Scientist: The target is a YcaO domain-containing protein from Streptomycetaceae, possibly just one domain of it: MATATLVGPNSDHVLDRTLLGALLWAVAEKDSGLQHVTVAARPGRTDVVLFYTGTSPCAADAAGADLCRRALWAASQLDGWRLRPGPR

The starting nanobody, numbered sequentially along its chain, is: EVQLVESGGGLVQAGGSLRLSCAASGFTSGHSLMYWYRQAPGKQRVVVASITSSGRTEYSNSVKGRFTISRDNAKNTVYLQMNSLKPEDTAVYYCARLVIIGRTSSEHWGQGTQVTVSS

Computed backbone of the complex, before any changes:
């Protein structure tokens, strides 16, 4: 299980969780082991939980962070949102 | 040039059904995402359904169980089957395509099609 937190451009913006979920699956590498994605969107903050098989916890955390960065880069509707560095 | 053309909108009574179509010019290699979003007057746009090139679908909670997204690769067309329509589904529906090749992405949107659900 990997977790990530995205922070918005302001505290009033709610990220479209359906769009983010779709983007995460769209940018996922073939054979990455991604099995499940959960997105919880709140004003100014979005939490993402990712489930990987066939990888270590450390590798899953790194893969999850990379996946979120690629999703944020892929669509202009997510401009201003950023990945918060770990741990939480 | 990439062009998306939506069709199938119209006026329908509550409880009725509509099928929207989105014809896309030029399917390319790489990862792609096709999705429908809607925007009602005075409201923010929201994504209601999406489908990846591998066929994985996502739905918003407000339409889950009532709407079905599908694709016809031979026609390069994506469909949105809308059942059990409610007045709150009234909006302009847009089709969008996102193509991702390596670190390059492109986004395209159609002109939209009006869906009006009367009570």
């Amino acid at each position: 299980m990997a977790t990530a937190t995205l922070v918005g451009p302001n505290s009033d913006h709610v990220l479209d969780r359906t769009l983010l979920g779709a983007l995460l699956w769209a940018v996922a590498e073939k054979d990455s082991g991604l099995q499940h994605v959960t997105v919880a969107a709140r004003p100014g903050r979005t939490d993402v939980v990712l489930f990987y098989t066939g990888t270590s916890p450390c590798a899953a955390d790194a893969a999850g962070a990379d996946l979120c960065r690629r999703a944020l880069w892929a669509a202009s509707q997510l401009d201003g949102w950023r990945l918060r560095p770990g741990p939480r | 040039e990439v062009q998306l053309v939506e069709s199938g909108g119209g006026l329908v009574q509550a409880g009725g059904s509509l099928r929207l179509s989105c014809a896309a010019s030029g399917f390319t290699s790489g990862h792609s995402l096709m999705y429908w979003y809607r925007q009602a007057p005075g409201k923010q746009r929201v994504v209601v359904a999406s489908i990846t090139s591998s066929g994985r679908t996502e739905y918003s909670n407000s339409v889950k169980g009532r709407f079905t997204i599908s694709r016809d690769n031979a026609k390069n067309t994506v469909y949105l089957q809308m059942n059990s329509l409610k007045p709150e589904d009234t909006a302009v529906y847009y089709c969008a395509r996102l193509v991702i090749i390596g670190r390059t992405s492109s986004e395209h949107w159609g002109q939209g099609t009006q869906v009006t659900v009367s009570s």

Colleague: All structures and binding outcomes here are computational estimates, and none has been measured.

Scientist: Suppose someone swaps in T104L, in the binder's CDR3. Is that an upgrade for binding?

Colleague: No, it is predicted to be more of a wash. The threonine only grazes target W73, and leucine finds no lasting contact, so the extra hydrophobic surface seems to go unused. The starting design remains the parent sequence.

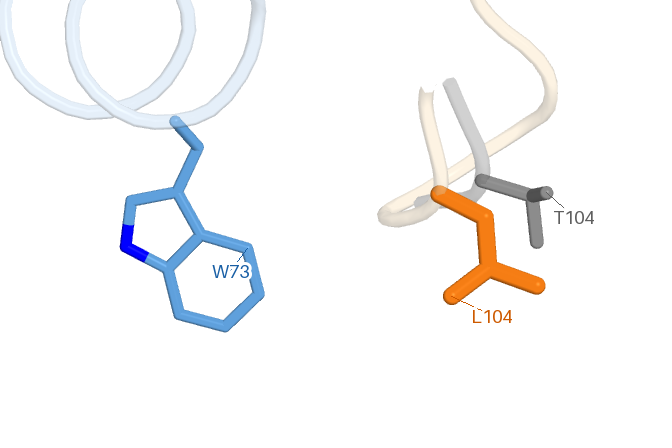
T104L beside target W73, with the old side chain gray, the new one orange and the target blue. Dashes in these pictures mark polar contacts in a single prediction; the text follows the consensus of the predictions, so the two can differ.

Scientist: Up, down, or flat: binding after L33N in CDR1?

Colleague: Far down, in the prediction. The leucine rests against A22 and L23 on a target helix, whereas the asparagine variant has no reliable binding pose. A polar amide probably suits that nonpolar patch poorly.

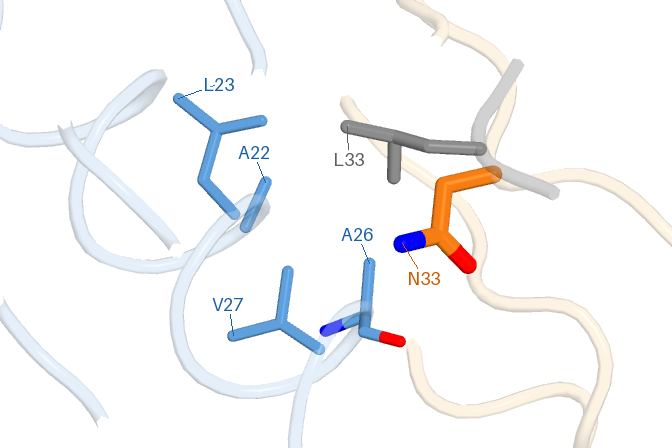
L33N overlaid on the parent's pose, with target A22, L23, A26 and V27.

Scientist: Does S50R in CDR2 strengthen binding to the target?

Colleague: No, predicted binding gets much weaker. The small serine just brushes target A22, and with arginine the binder cannot be placed with confidence. There may be too little room against the helix for a long, charged side chain.

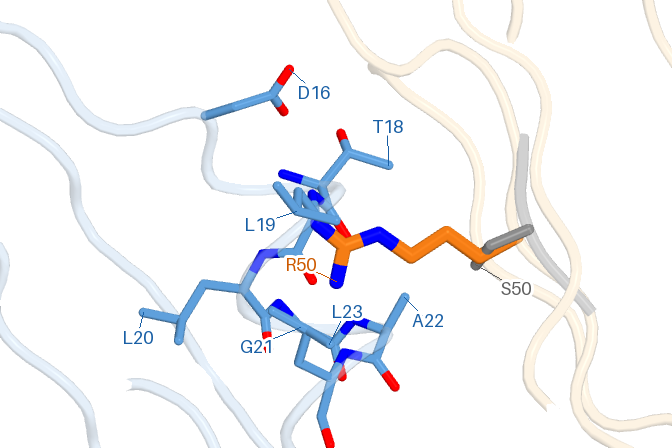
S50R overlaid on the parent's pose, near target T18, L19, A22 and L23.

Scientist: How do S32Y in CDR1, S54R in CDR2 and L98I in CDR3 together alter recognition of the target?

Colleague: Modelled recognition improves, and this becomes the parent sequence. Binder position 32 has no stable contact before or after. R54 gains a hydrogen bond to the backbone of target A28, where serine had no steady partner. I98 keeps leucine's contact with target A74 and adds A75, so its branching may fit the helix end better. This trial cannot apportion the credit.

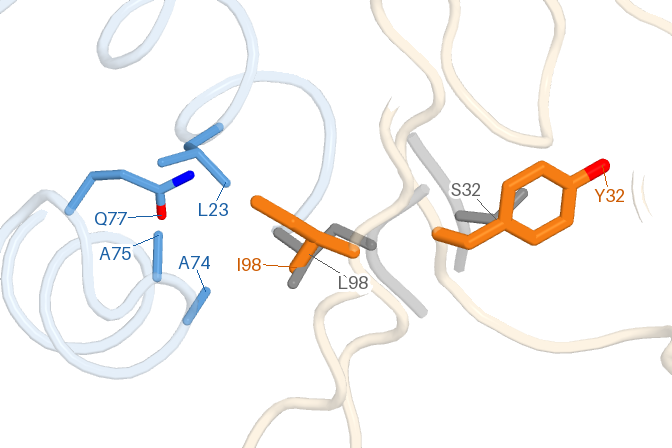
L98I and S32Y, with target L23, A74, A75 and Q77.

Scientist: Would I100L, in CDR3, make a stronger or a weaker candidate?

Colleague: Weaker, the prediction suggests. Isoleucine lies against target A26 and V27, while leucine touches A74 on another helix instead. The two are similarly hydrophobic, so shape probably makes the difference.

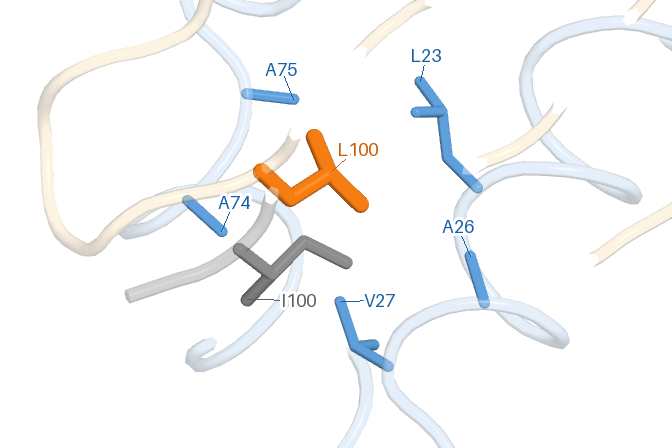
I100L among target L23, A26, V27, A74 and A75.

Scientist: Claim: the CDR2 variant R56V and the parent sequence bind about equally. True or false?

Colleague: False; the variant is expected to bind far worse. The arginine lies against target W25, and with valine no dependable pose emerges. Arginine can cover an aromatic ring with its long chain and flat, charged tip, and valine likely lacks the reach.

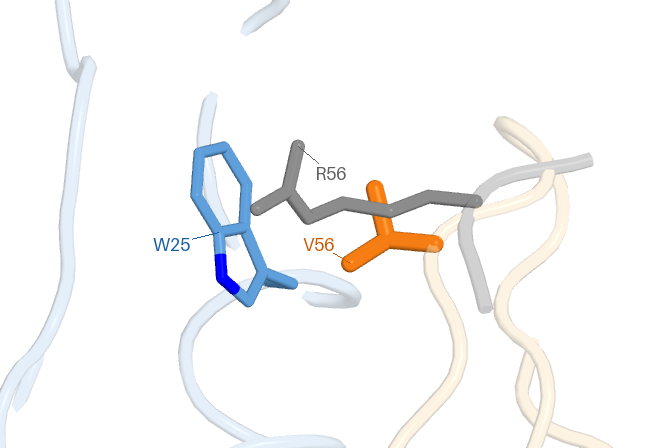
R56V beside target W25.

Scientist: Suppose the binder takes R54Q. Would that be an upgrade?

Colleague: No, computed binding hardly moves. Glutamine gives up the hydrogen bond to the backbone of target A28 and forms nothing steady in return, which suggests that bond contributes little. The parent sequence keeps R54.

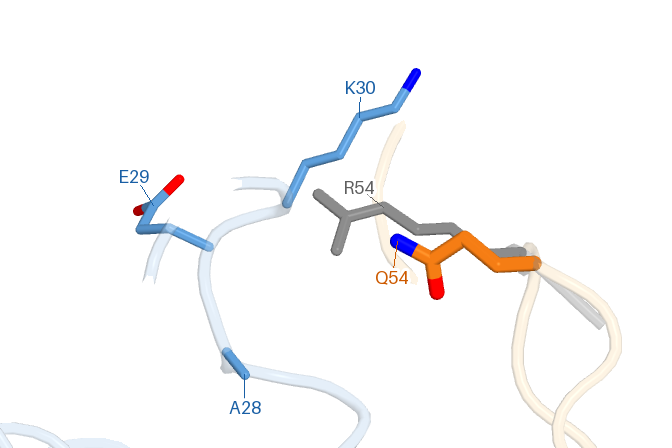
R54Q near target A28, E29 and K30.

Scientist: Up, down, or flat: binding after Y35K in CDR1, with R54K and E58N in CDR2?

Colleague: Sharply down, by prediction. In the parent sequence, Y35 touches target L19 and hydrogen-bonds to target Q77, R54 bonds to the target's A28 backbone, and E58 rests on target A22. The variant has no trustworthy pose. Losing the aromatic ring could be costly, but the three effects are entangled.

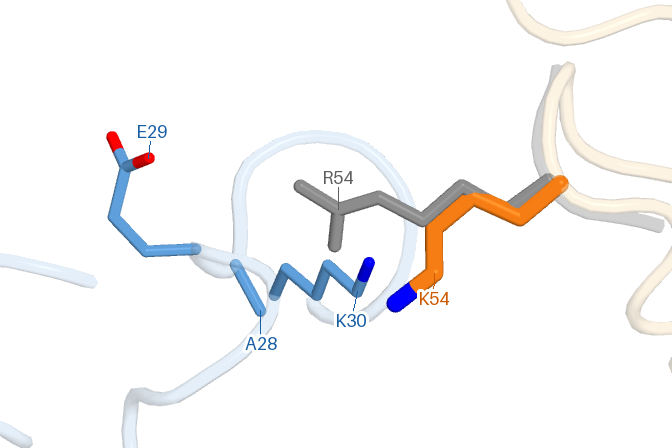
R54K overlaid on the parent's pose, near target A28, E29 and K30.

Scientist: Do I100W, R103E and E107S, all in CDR3, strengthen binding?

Colleague: No, modelled binding gets much weaker, and the binder's placement becomes uncertain. Beforehand, I100 sits on target A26 and V27, R103 has no regular partner, and E107 touches target A75 while hydrogen-bonding to target S76, backbone included. Tryptophan may crowd the helix and serine may fall short of the loop, though no single change can be blamed.

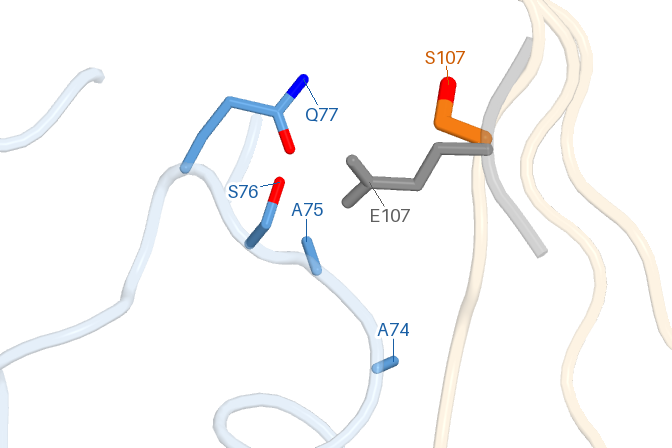
E107S overlaid on the parent's pose, with target A74, A75, S76 and Q77.

Scientist: How does I100R alone alter the way the binder recognises the target?

Colleague: Predicted recognition worsens greatly. Isoleucine's fit against target A26 and V27 gives way to a complex with no clear arrangement. Those small nonpolar side chains presumably offer nothing to offset burying a charge.

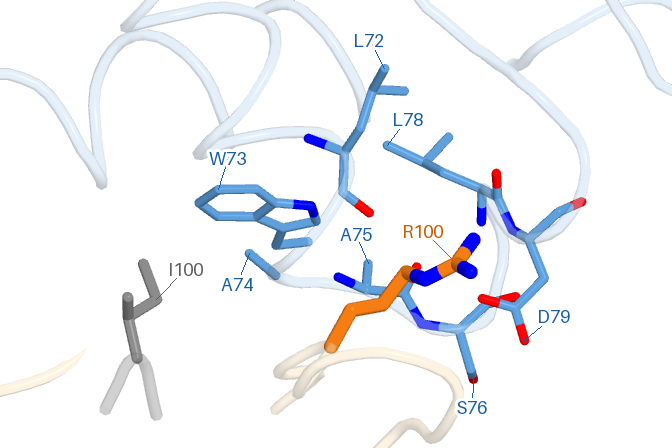
I100R overlaid on the parent's pose, near target W73, A74, A75 and S76.

Scientist: Would the R54F binder be a stronger or a weaker candidate?

Colleague: Neither; it looks equivalent in the model. Phenylalanine loses the bond to the target's A28 backbone and settles on nothing else. Since arginine, glutamine and phenylalanine fare alike, this position seems tolerant. The parent sequence stays as it is.

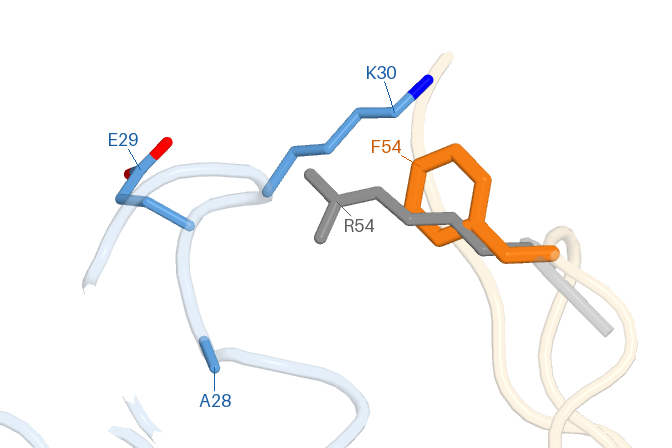
R54F near target A28, E29 and K30.

Scientist: Claim: the E107D binder and the parent sequence bind about equally. True or false?

Colleague: False; the variant is predicted to bind worse. Aspartate still hydrogen-bonds to target S76, but loses the bond to its backbone and the contact with target A75. Elsewhere, binder T52 picks up target W25, while binder I100 lets go of target A26. The charge is the same, so glutamate's extra length probably matters.

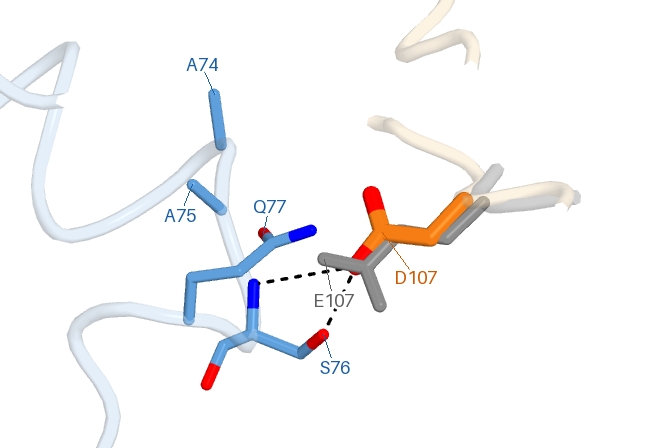
E107D with target A74, A75, S76 and Q77.

Scientist: Suppose someone puts I98Y into the binder. Is that an upgrade?

Colleague: No, a large predicted downgrade. Isoleucine nestles against target A74 and A75, and the tyrosine variant finds no convincing pose. A bulky ring with a polar tip is probably more than that space accepts.

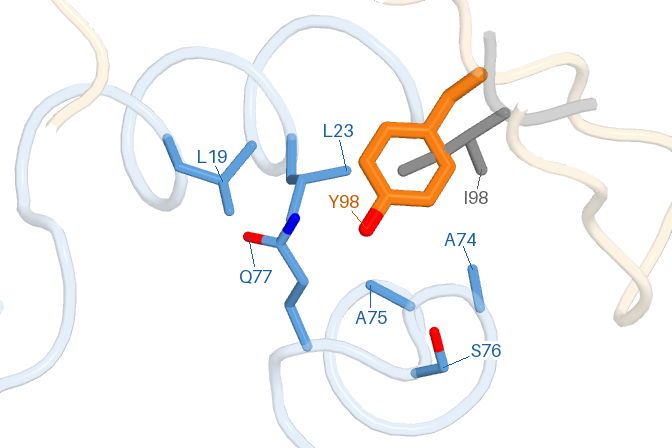
I98Y near target L19, L23, A74 and A75.

Scientist: Up, down, or flat: binding after L33I and Y35F in CDR1, plus S105D in CDR3?

Colleague: Steeply down in the model, with no reliable pose. In the parent sequence, L33 covers target A22 and L23, Y35 engages target L19 and Q77, and S105 touches target A74 and hydrogen-bonds to its backbone. Altered branching, a missing hydroxyl or a new charge could each be responsible.

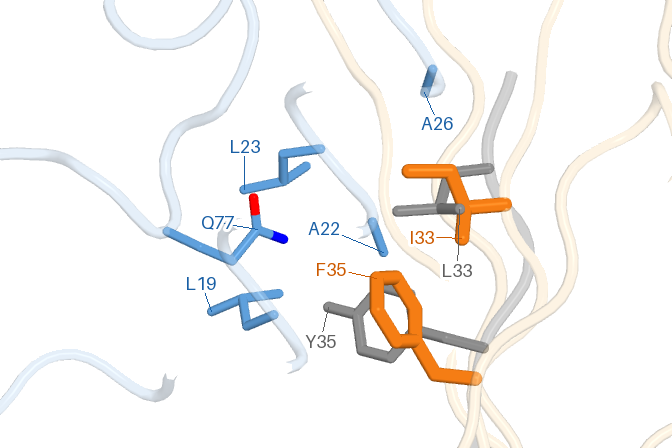
L33I and Y35F, with target L19, A22, L23, A26 and Q77.

Scientist: Does the binder's Y35F change strengthen binding by itself?

Colleague: No, computed binding gets far weaker, and the pose is again uncertain. Phenylalanine retains a ring that could meet target L19, but lacks the hydroxyl that bonds to target Q77. That points to a role for the hydroxyl, and this change could be enough to explain the previous trial.

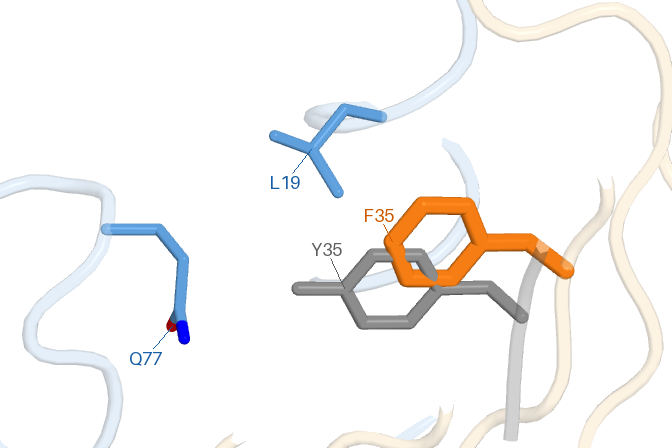
Y35F with target L19 and Q77.

Scientist: How does V99S in CDR3 alter recognition?

Colleague: Recognition improves in the prediction, and S99 joins the parent sequence. Neither valine nor serine holds a steady contact with the target, so the contacts do not explain the gain.

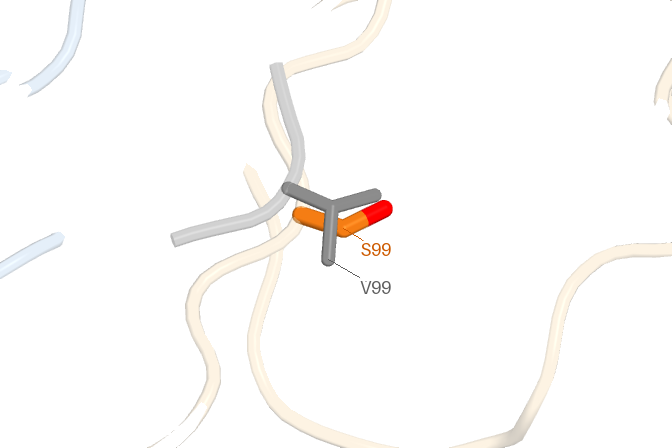
V99S, with no target residue near enough to draw.

Scientist: Would T52S, in CDR2, make a stronger or a weaker candidate?

Colleague: Stronger, the model suggests, so it is carried forward. Threonine leans on target A26, whereas serine has no lasting contact. Binder H31 now sits against A26 and hydrogen-bonds to its backbone, perhaps because removing a methyl group makes room. The gain comes despite lost hydrogen bonds from binder E58 to target W25 and from binder S105 to the target's A74 backbone.

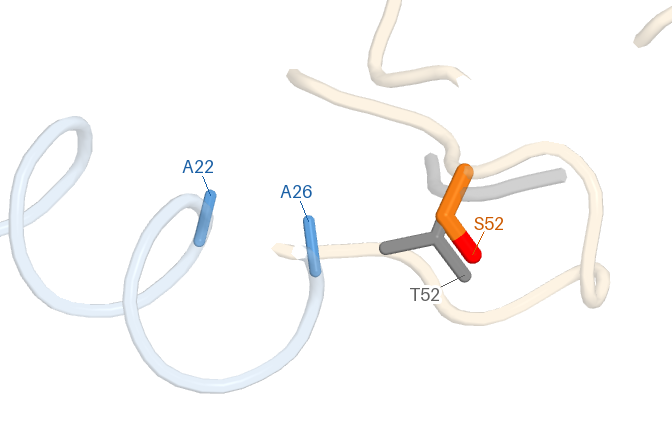
T52S near target A22 and A26.

Scientist: Which design ranks highest overall?

Colleague: The one carrying S32Y, T52S, S54R, L98I and V99S. It is predicted to bind far better than the start, with a confidently modelled interface.

Its sequence is: EVQLVESGGGLVQAGGSLRLSCAASGFTSGHYLMYWYRQAPGKQRVVVASISSRGRTEYSNSVKGRFTISRDNAKNTVYLQMNSLKPEDTAVYYCARISIIGRTSSEHWGQGTQVTVSS

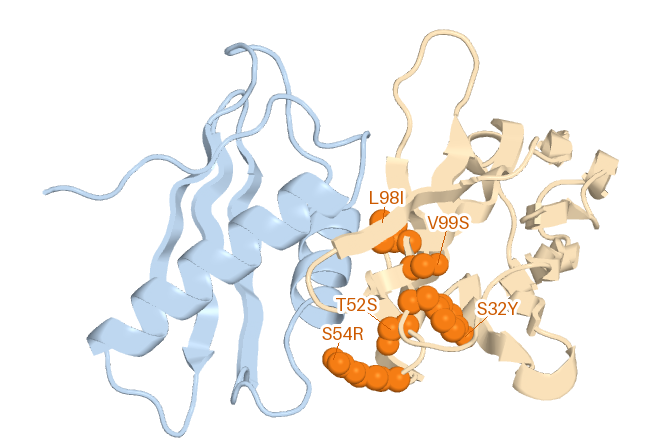
The final complex, with the target pale blue, the binder pale orange and side chains that differ from the start as orange spheres.

Scientist: So what does this target want from a binder?

Colleague: The predictions favor closely fitted aliphatic side chains against its helices: leucine at binder 33 on target A22, L23 and A26, isoleucine at 98 on target L23, A74 and A75, and isoleucine at 100 on target A26 and V27. Around those, they favor arginine at 56 on target W25 and glutamate at 107, long enough to reach the target's S76 backbone. Tyrosine is preferred at 35, on target L19, although its bond to target Q77 is absent from the final model.

Serine is favored at binder 50, 52 and 99, while 54 accepts varied side chains. Binder H31 meets target A26, framework V47 meets target D16, T18 and L19, and binder R103 forms a salt bridge with target D66 near the like-charged R70, but no trial isolates their worth.

The predictions argue against asparagine at binder 33, arginine at 50 or 100, valine at 56 and tyrosine at 98. They also disfavor the mild-looking Y35F, I100L and E107D, so at these positions the hydroxyl, the branching and the length all appear worth preserving.